Substitutions in an antibody Fv designed against a bacteriocin immunity protein

Target, a bacteriocin immunity protein: MSMTPLKWFAGGSERRCEAMTIINHLLEGINNTPQLTPLKNLLVSYKRRLEDDGTSTPFILSQMNVDISHVLIDNKLILSESQAEQIKKLRELSAIRYGY

Starting Fv: VH: QVQLVQSGAEVKKPGASVKVSCKASGYSFIRAVMHWVRQAPGQGLEWVGWIVPFFGFPFYAQKFRGRVTMTRDTSISTAYMELSRLRSDDTAVYYCARGGGKRLYDVFAYWGRGTLVTVSS VL: QAVLTQPPSVSGAPGQRVTISCTGSSSDVLRYGGVHWYQQLPGTAPKLLIYGDNKRASGVPDRFSGSKSGTSASLAITGLQAEDEADYYCQSGDESTASNVFGGGTQLTVL

A model of the two together, with the target as the first chain:
């Protein structure tokens, strides 16, 4: 059995760890920014979901990215360049990749 | 009064591409996920994918990955779905549907009237 | 990918009650966002009837109701009327693929 294409798709725990690393960096950067509290609360909620197994990582990330867009719009939040870059990395992680 | 106005019917040959448009009005276009759903004649509903208009970020059902492209133009509140390398079994009505609000973005509360795409030699 | 299974058809006489089942292939379906139901009249786009398992969309009469238990959901229609003759679809999210899934549809015939 070839493990190379399966290893790419079997990287769910690696993707989950990468997502939590990005979320933790975002949370540390926004702890002292009260206007970003709605984004902070969302990220904390999704960090718990990622920690609690059983839920598909692609599903959690896709749902989180939609919810991030709503929080940004509804609260008219302005992100730093670093914050926007890290949120972009979260979006890129949610993409499902194929070997064929 | 939410409206989703879709482009007109298309007739295509196998191997061609089609681009269907969906113009939204009556709500903030960037705040709602736009979905695309198709229905072959006499068949059920099949989800194709969605796009987050704020980011321009699409997500595609596995069956369509590599052949579908979803985009939008926020200046005219319009979403697009392009399907390439058409086959006869792509003949279907293609609907755009607006996702719900914060908690209901997977709920299709509003639908366009559909765009018939016919693929025949 | 998860599957939502519906009976292909159901029927009932005017005034009677019918139910349409929607059974998920695994616990990964029917959990997040709940189960939603759509009515499709011939030649028209689908219309939302029930969302979040049991909430009626605006303008939907209370003779339409939804419920969910485990991996199974149900749409109940009481006081059947001729205009209820339509196709009915359940829909939910599939956690494992981060996708939306429709049931195969159920054709309701009013006798």
């Amino acid at each position: 059995m070839s493990m190379t294409p399966l290893k790419w798709f079997a990287g769910g725990s690696e993707r989950r760890c990468e997502a939590m690393t990005i979320i933790n960096h975002l949370l540390e950067g926004i702890n002292n920014t009260p206007q970003l509290t709605p984004l902070k609360n969302l990220l904390v909620s999704y960090k718990r979901r990622l920690e609690d197994d059983g839920t598909s990582t692609p599903f959690i990330l896709s749902q989180m990215n939609v919810d991030i867009s709503h929080v940004l719009i509804d609260n008219k939040l302005i992100l730093s360049e670093s914050q926007a870059e890290q949120i972009k990395k979260l979006r890129e992680l949610s993409a499902i990749r194929y070997g064929y | 009064q939410v409206q989703l106005v879709q482009s007109g019917a298309e007739v295509k040959k196998p191997g061609a591409s089609v681009k269907v448009s969906c113009k939204a009005s009556g709500y903030s276009f960037i705040r709602a996920v736009m979905h695309w759903v198709r229905q072959a004649p006499g068949q059920g509903l099949e989800w194709v994918g969605w796009i987050v208009p704020f980011f321009g970020f699409p997500f595609y059902a596995q069956k369509f990955r590599g052949r579908v492209t979803m985009t939008r133009d926020t200046s005219i509140s319009t979403a697009y779905m392009e399907l390439s390398r058409l086959r006869s079994d792509d003949t279907a009505v293609y609907y755009c549907a607006r996702g719900g609000g914060k908690r209901l973005y997977d709920v299709f509360a509003y639908w366009g009237r559909g765009t018939l795409v016919t693929v025949s030699s | 990918q998860a599957v939502l299974t519906q009976p292909p058809s159901v029927s009932g006489a005017p005034g009677q009650r019918v139910t349409i089942s929607c059974t998920g292939s695994s616990s990964d379906v029917l959990r997040y966002g709940g189960v939603h139901w759509y009515q499709q009249l011939p030649g028209t786009a689908p219309k939302l009837l029930i969302y979040g398992d049991n909430k009626r969309a605006s303008g939907v009469p209370d003779r339409f109701s939804g419920s969910k238990s485990g991996t199974s959901a149900s749409l109940a229609i009481t006081g059947l009327q001729a205009e209820d003759e339509a196709d009915y679809y359940c829909q939910s999210g599939d956690e494992s693929t981060a996708s939306n899934v429709f049931g195969g549809g159920t054709q309701l015939t009013v006798l």

The site centred on a helical stretch of the target from P58 to D74, with the hydrophobic F59, V66, L72 and I73 spaced along it. It was flanked by the loop bearing D53, T55 and S56 and by the helical residues R49, R91 and E92. In the starting model, CDR-H1 and CDR-H2 covered the region from V66 to D74, while CDR-L1 and CDR-L3 met around F59. Antibody residues are prefixed VH or VL, and unprefixed residues belong to the target. Numbering runs sequentially along each chain and follows no antibody scheme. All structures and effects on binding were estimated by a structure prediction model and, though presumably reasonable, were not measured. Each candidate was compared with the parent sequence, meaning the best design up to that point.

The first candidate carried VH R31L in CDR-H1, where arginine had formed a salt bridge with D74, rested against I73 and hydrogen-bonded to H70 through its backbone. The substitution was predicted to weaken binding greatly. No reliable binding geometry emerged. Leucine cannot pair with D74, but without a dependable structure it was unclear whether charge, shape or loop conformation mattered most.

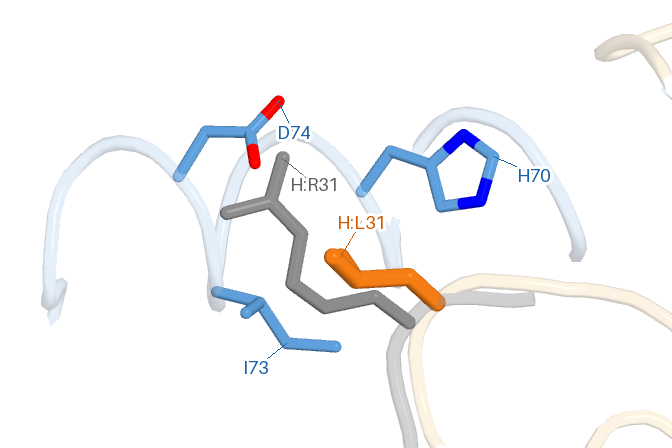
VH R31L beside target H70, I73 and D74, with the old side chain in gray, the new one in orange and target residues in blue. Only one of the repeated predictions is pictured each time, with dashes for its possible hydrogen bonds; some don't hold up in repeat predictions, and the text doesn't count them.

The next candidate combined VH I30T with VL E95R. The isoleucine had touched I73, while the CDR-L3 glutamate had lain against F59 and made a backbone hydrogen bond to S56. This pair ranked far lower than the parent sequence, and the Fv could not be placed with confidence. Threonine may have offered I73 too little hydrophobic surface, although the effects of the two substitutions could not be separated.

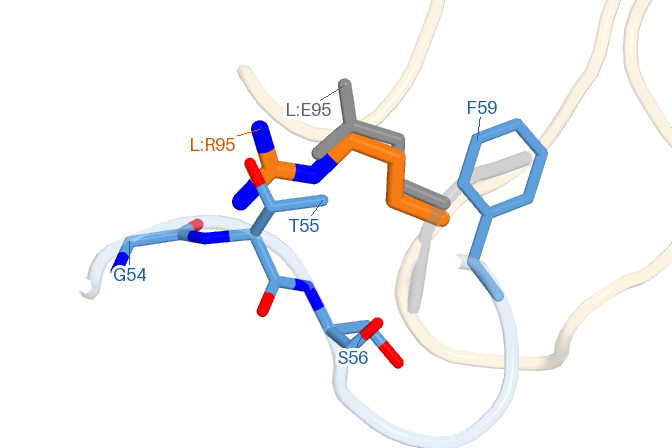
VL E95R, overlaid on the parent's pose, near target G54, T55, S56 and F59.

VH F55V replaced a CDR-H2 phenylalanine that had nestled among S69, L72 and R91. The result was expected to be a much weaker binder, and its position on the target was uncertain. Valine is also hydrophobic, so the likely shortfall was in reach and shape: a short, branched side chain cannot span the surface covered by a ring.

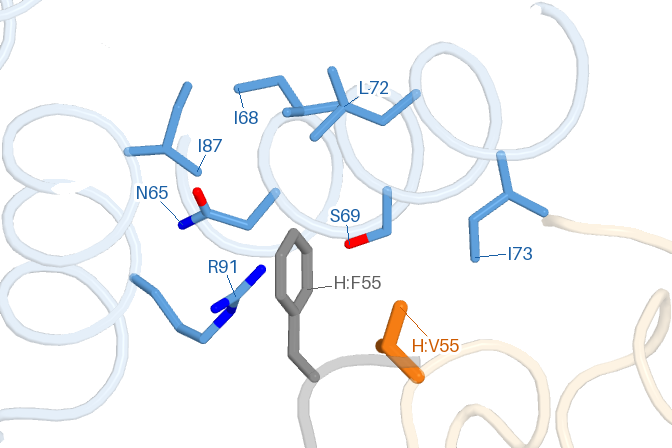
VH F55V with target residues including S69, L72 and R91.

VH F54I was then paired with VL E95N. The phenylalanine had covered S69, L72 and I73, and the glutamate had contacted S56 and F59. Together the substitutions were predicted to be severely damaging, and they yielded no trustworthy complex. Loss of the flat ring against the helix was a plausible cause, though the VL substitution may have contributed.

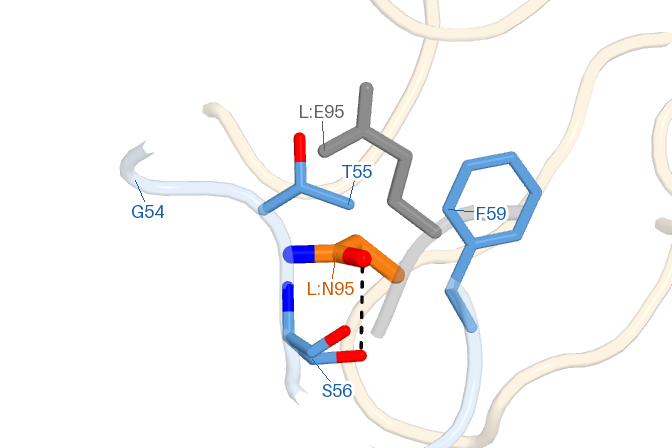
VL E95N near target G54, T55, S56 and F59.

VH F54Q changed the same ring over S69, L72 and I73, this time alone. It was expected to hurt binding badly, and the docking was again unresolved. Since both a polar and an aliphatic replacement appeared in low-ranking candidates, this patch probably favored a broad aromatic face.

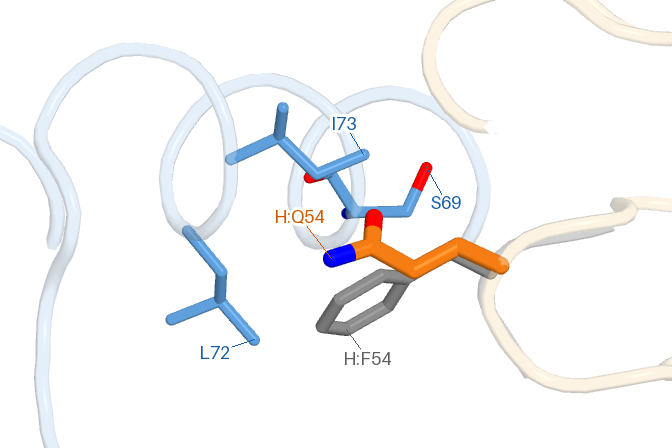
VH F54Q, overlaid on the parent's pose, beside target S69, L72 and I73.

Another candidate joined VH I30F, at the contact with I73, to VH R103L in CDR-H3, where arginine had only grazed Q63. It ranked far lower, leaving the starting Fv as the parent sequence. No dependable arrangement was obtained. Phenylalanine might have crowded I73, but neither substitution could be blamed individually.

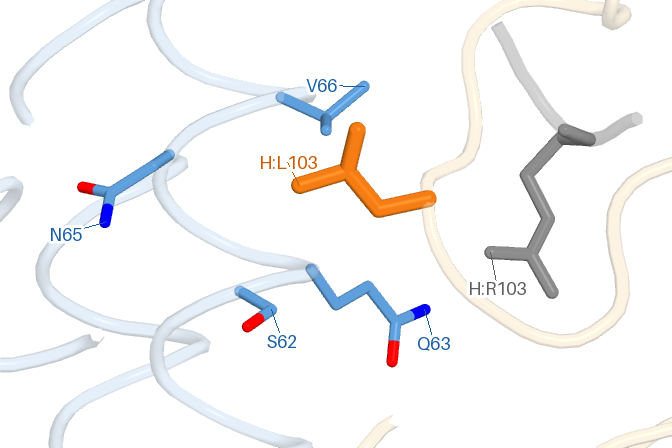
VH R103L, overlaid on the parent's pose, near target S62, Q63, N65 and V66.

VH R31Y exchanged the arginine that had engaged H70, I73 and D74 for an aromatic residue. This was predicted to strengthen binding greatly, and the candidate became the parent sequence. Tyrosine kept the backbone hydrogen bond to H70, lay across H70, I73 and D74, and replaced the salt bridge with a hydrogen bond to D74. The broader packing probably accounted for the gain, and a positive charge was evidently not required here.

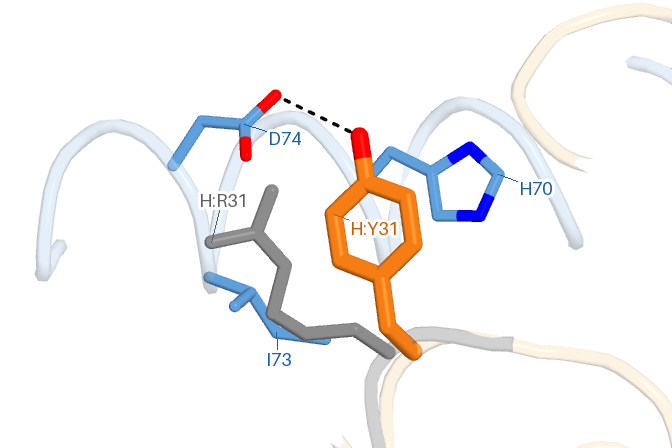
VH R31Y beside target H70, I73 and D74.

VH V33I, VL Y32T and VL E95Q were introduced together. In the parent's model, the valine had touched V66, the tyrosine had contacted F59 and hydrogen-bonded to Q63, and the glutamate had met T55, S56 and F59. A much weaker binder was expected from this combination. VH I33 and VL Q95 preserved the earlier contacts, but VL T32 had no stable hold on the target, and the Fv shifted. CDR-H3 gained contacts with F59, Q63 and H70, while VH W50 left V66 and VH K102 lost a salt bridge to D74. Removal of the VL ring was one possible cause, and extra bulk at VH 33 was another.

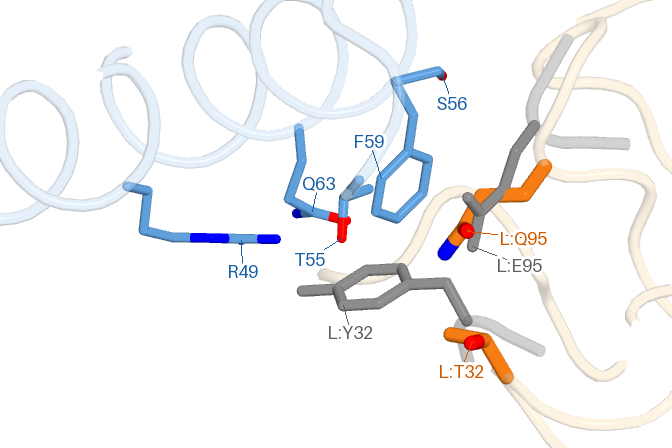
VL E95Q and VL Y32T with target R49, T55, S56, F59 and Q63.

The following candidate carried VH Y31I and VH V52I. The tyrosine had spread over H70, I73 and D74, whereas the valine had scarcely reached V66 and S69. The candidate ranked higher, and both substitutions were carried forward. VH I31 retained only the backbone hydrogen bond to H70, while VH I52 now pressed against N65 and V66. Better filling at VH 52 may have outweighed the contacts given up at VH 31, although neither change was tested alone. The contacts did not explain why isoleucine was accommodated at VH 31 when leucine had not been.

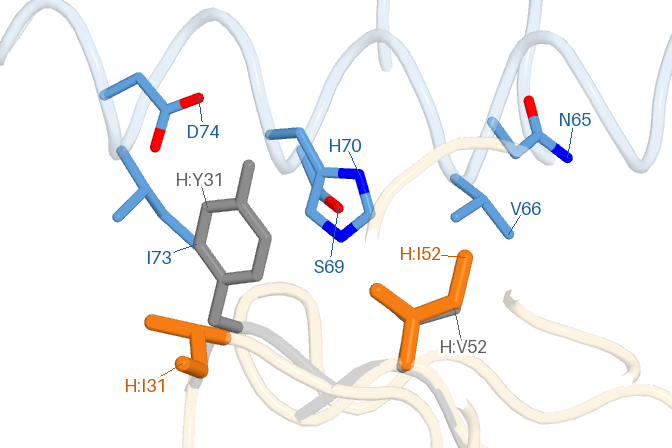
VH Y31I and VH V52I with target N65, V66, S69, H70, I73 and D74.

VH R103D, VH Y105L and VL Y32M came next. The arginine had paired with D67 while lying close to the like-charged R49. VH Y105 had rested on Q63 and V66, and VL Y32 had hydrogen-bonded to D53 and T55 and touched F59. The set was predicted to be highly damaging. VH D103 merely brushed Q63, the leucine and methionine contacted only F59, and contacts with D74 and E92 disappeared elsewhere. The aliphatic side chains presumably could not replace the reach and polar bonding of the tyrosines, and aspartate could not pair with D67.

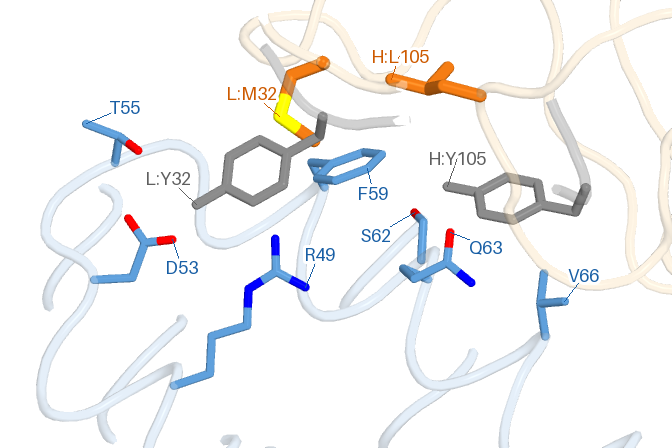
VL Y32M and VH Y105L with target residues including D53, T55, F59, Q63 and V66.

VH K102R altered a CDR-H3 lysine that had formed a salt bridge with D74. The exchange was expected to hurt binding. Arginine kept that bridge and added packing against H70, and VH Y105 reached F59, but VH W50 lost V66 and VH R103 moved away from both D67 and R49. The bulkier charged group may have gained its local contact at the cost of the fit elsewhere.

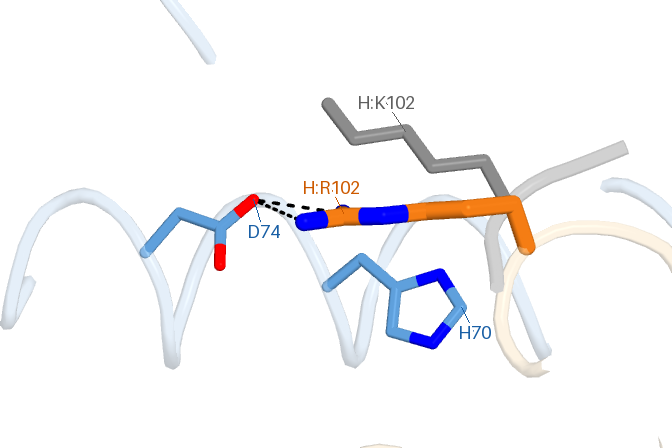
VH K102R beside target H70 and D74.

A further candidate combined VH D106N, VL G93V and VL E95R. Neither the aspartate nor the glycine had made a consistent target contact, while the glutamate had touched T55 and F59 and bonded to S56 through its backbone. These substitutions were predicted to be advantageous and entered the parent sequence. VL V93 packed against F59, which VH N106 also lightly touched. VL R95 formed a salt bridge with D53, a hydrogen bond to S56 and a main-chain hydrogen bond with F59, despite approaching R49. VH Y105 gained a hydrogen bond to the Q63 backbone. Closer enclosure of F59 and charge pairing with D53 were the likely benefits. VL E95R had ranked far lower alongside VH I30T, so either that partner had been responsible or the arginine depended on its surroundings.

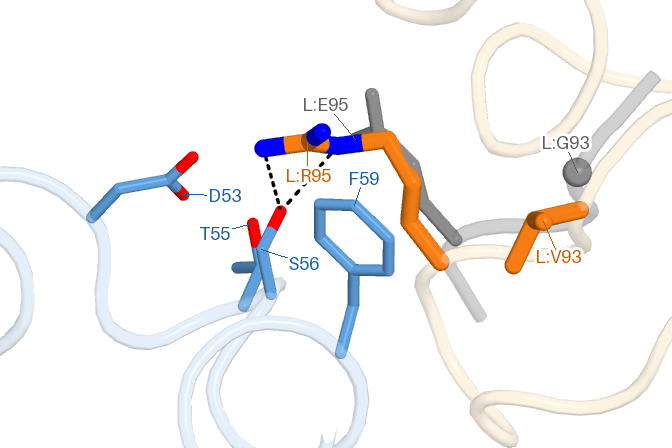
VL E95R and VL G93V with target D53, T55, S56 and F59.

VH F55V was next combined with VH R103W and VH N106F. The phenylalanine had contacted I68, S69, L72 and R91, the arginine had sat near R49, and the asparagine had skimmed F59. This candidate ranked far lower. The new CDR-H3 rings both reached Q63, with VH F106 also covering F59 and S62, and VH Y105 traded its bond to Q63 for one to D67. However, VH V55 retained only R91, and VL R95 lost its packing against F59. Given the earlier result for VH F55V alone, the added contacts probably could not make up for that missing ring.

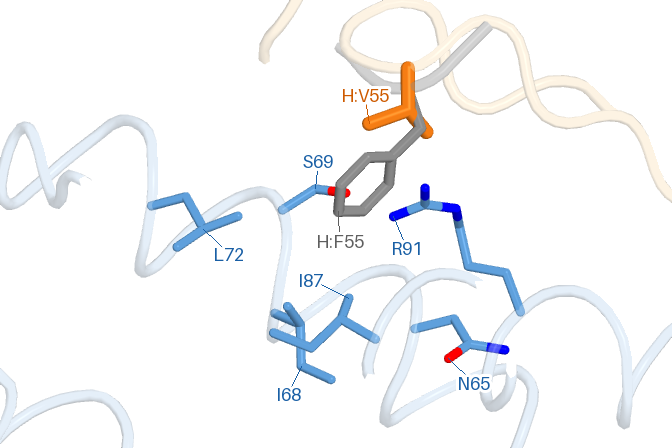
VH F55V with target N65, I68, S69, L72, I87 and R91.

VH I52M, VH F57R and VL R95N were made together. The isoleucine had lain against N65 and V66, the phenylalanine against R91 and E92, and the arginine had engaged D53, S56 and F59. The combination was predicted to weaken binding substantially. Methionine kept the same partners, but VH R57 no longer touched R91, and VL N95 lost the D53 salt bridge and the main-chain bond with F59. Repulsion between VH R57 and R91 may have compounded the polar losses in CDR-L3.

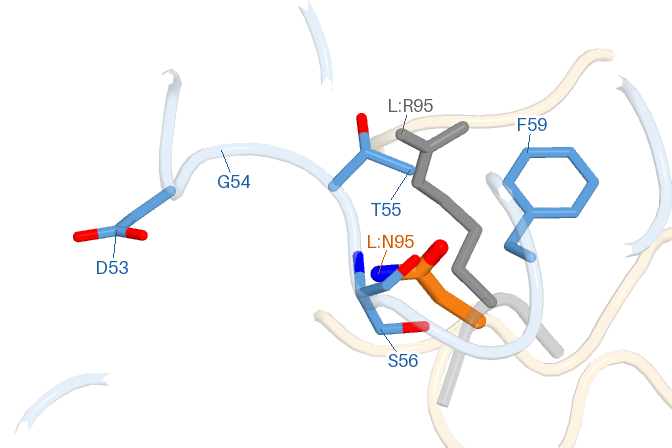
VL R95N near target D53, G54, T55, S56 and F59.

VL S96Q and VL T97I changed CDR-L3 residues that had made glancing contact with P58 and Y98, and in the serine's case with T55. They were predicted to be tolerated, ranking about level with the parent sequence, which was retained. Both new side chains still only grazed P58, as glutamine did T55, suggesting that these edge positions contributed little.

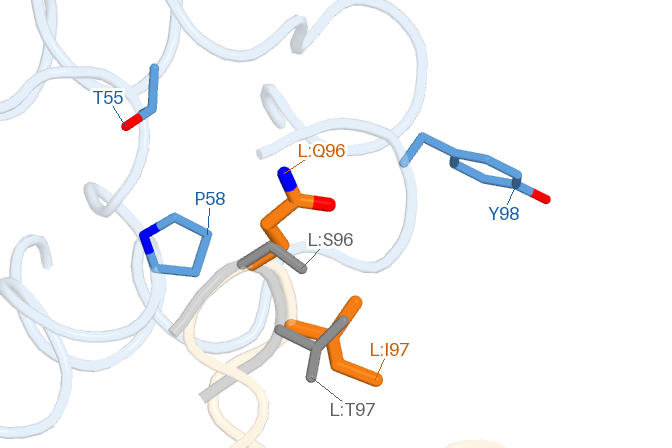
VL S96Q and VL T97I near target T55, P58 and Y98.

VH W50S, VH R103S and VH N106M replaced a tryptophan lying on V66, the arginine near R49 and the asparagine at the edge of F59. The candidate was expected to be a weaker binder. VH S50 made no lasting contact, and VH S103 and VH M106 only brushed Q63 and S62, respectively. New contacts from VH Y105 to S62 and from VL R95 to T55 apparently did not compensate. Reduced cover over V66 was a plausible cause, though it was not isolated.

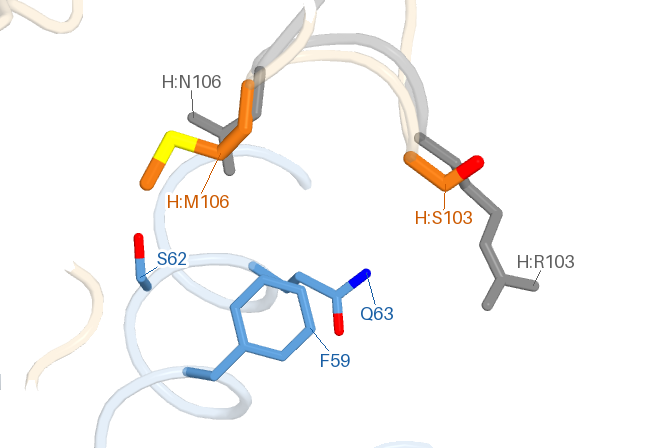
VH R103S and VH N106M near target F59, S62 and Q63.

The best design overall differed from the starting Fv by VH R31I, VH V52I, VH D106N, VL G93V and VL E95R. It ranked far higher than the start, and its interface was modelled with confidence.

Final Fv: VH: QVQLVQSGAEVKKPGASVKVSCKASGYSFIIAVMHWVRQAPGQGLEWVGWIIPFFGFPFYAQKFRGRVTMTRDTSISTAYMELSRLRSDDTAVYYCARGGGKRLYNVFAYWGRGTLVTVSS VL: QAVLTQPPSVSGAPGQRVTISCTGSSSDVLRYGGVHWYQQLPGTAPKLLIYGDNKRASGVPDRFSGSKSGTSASLAITGLQAEDEADYYCQSVDRSTASNVFGGGTQLTVL

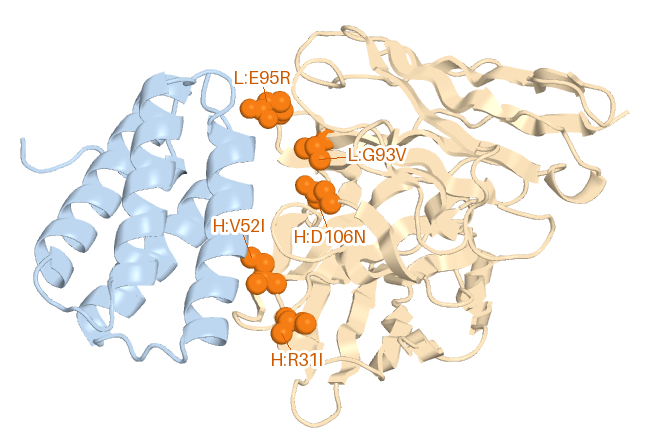
The whole final complex, with the target in pale blue, the Fv in pale orange and side chains that differ from the start as orange spheres.

Overall, the predictions favored broad hydrophobic cover along the target helix. The clearest preferences, supported by single substitutions, were for the aromatic VH F54 and VH F55 over S69, L72 and their neighbors. VH 31 kept a backbone hydrogen bond to H70 and accommodated tyrosine, or isoleucine together with VH I52. Evidence from combined substitutions supported VH I30 against I73, VH F57 against R91 and E92, and an aliphatic and aromatic cluster of VH V33, VH W50, VH I52 and VH Y105 around V66. Near F59, the favored arrangement retained VL Y32 and combined a small hydrophobic residue at VL 93 with asparagine at VH 106 and an arginine at VL 95 reaching D53. VL 96 and VL 97 appeared to allow variation. The predictions disfavored leucine at VH 31, arginine in place of VH K102 and, most consistently, removal of the CDR-H2 aromatic rings, even when contacts were added elsewhere.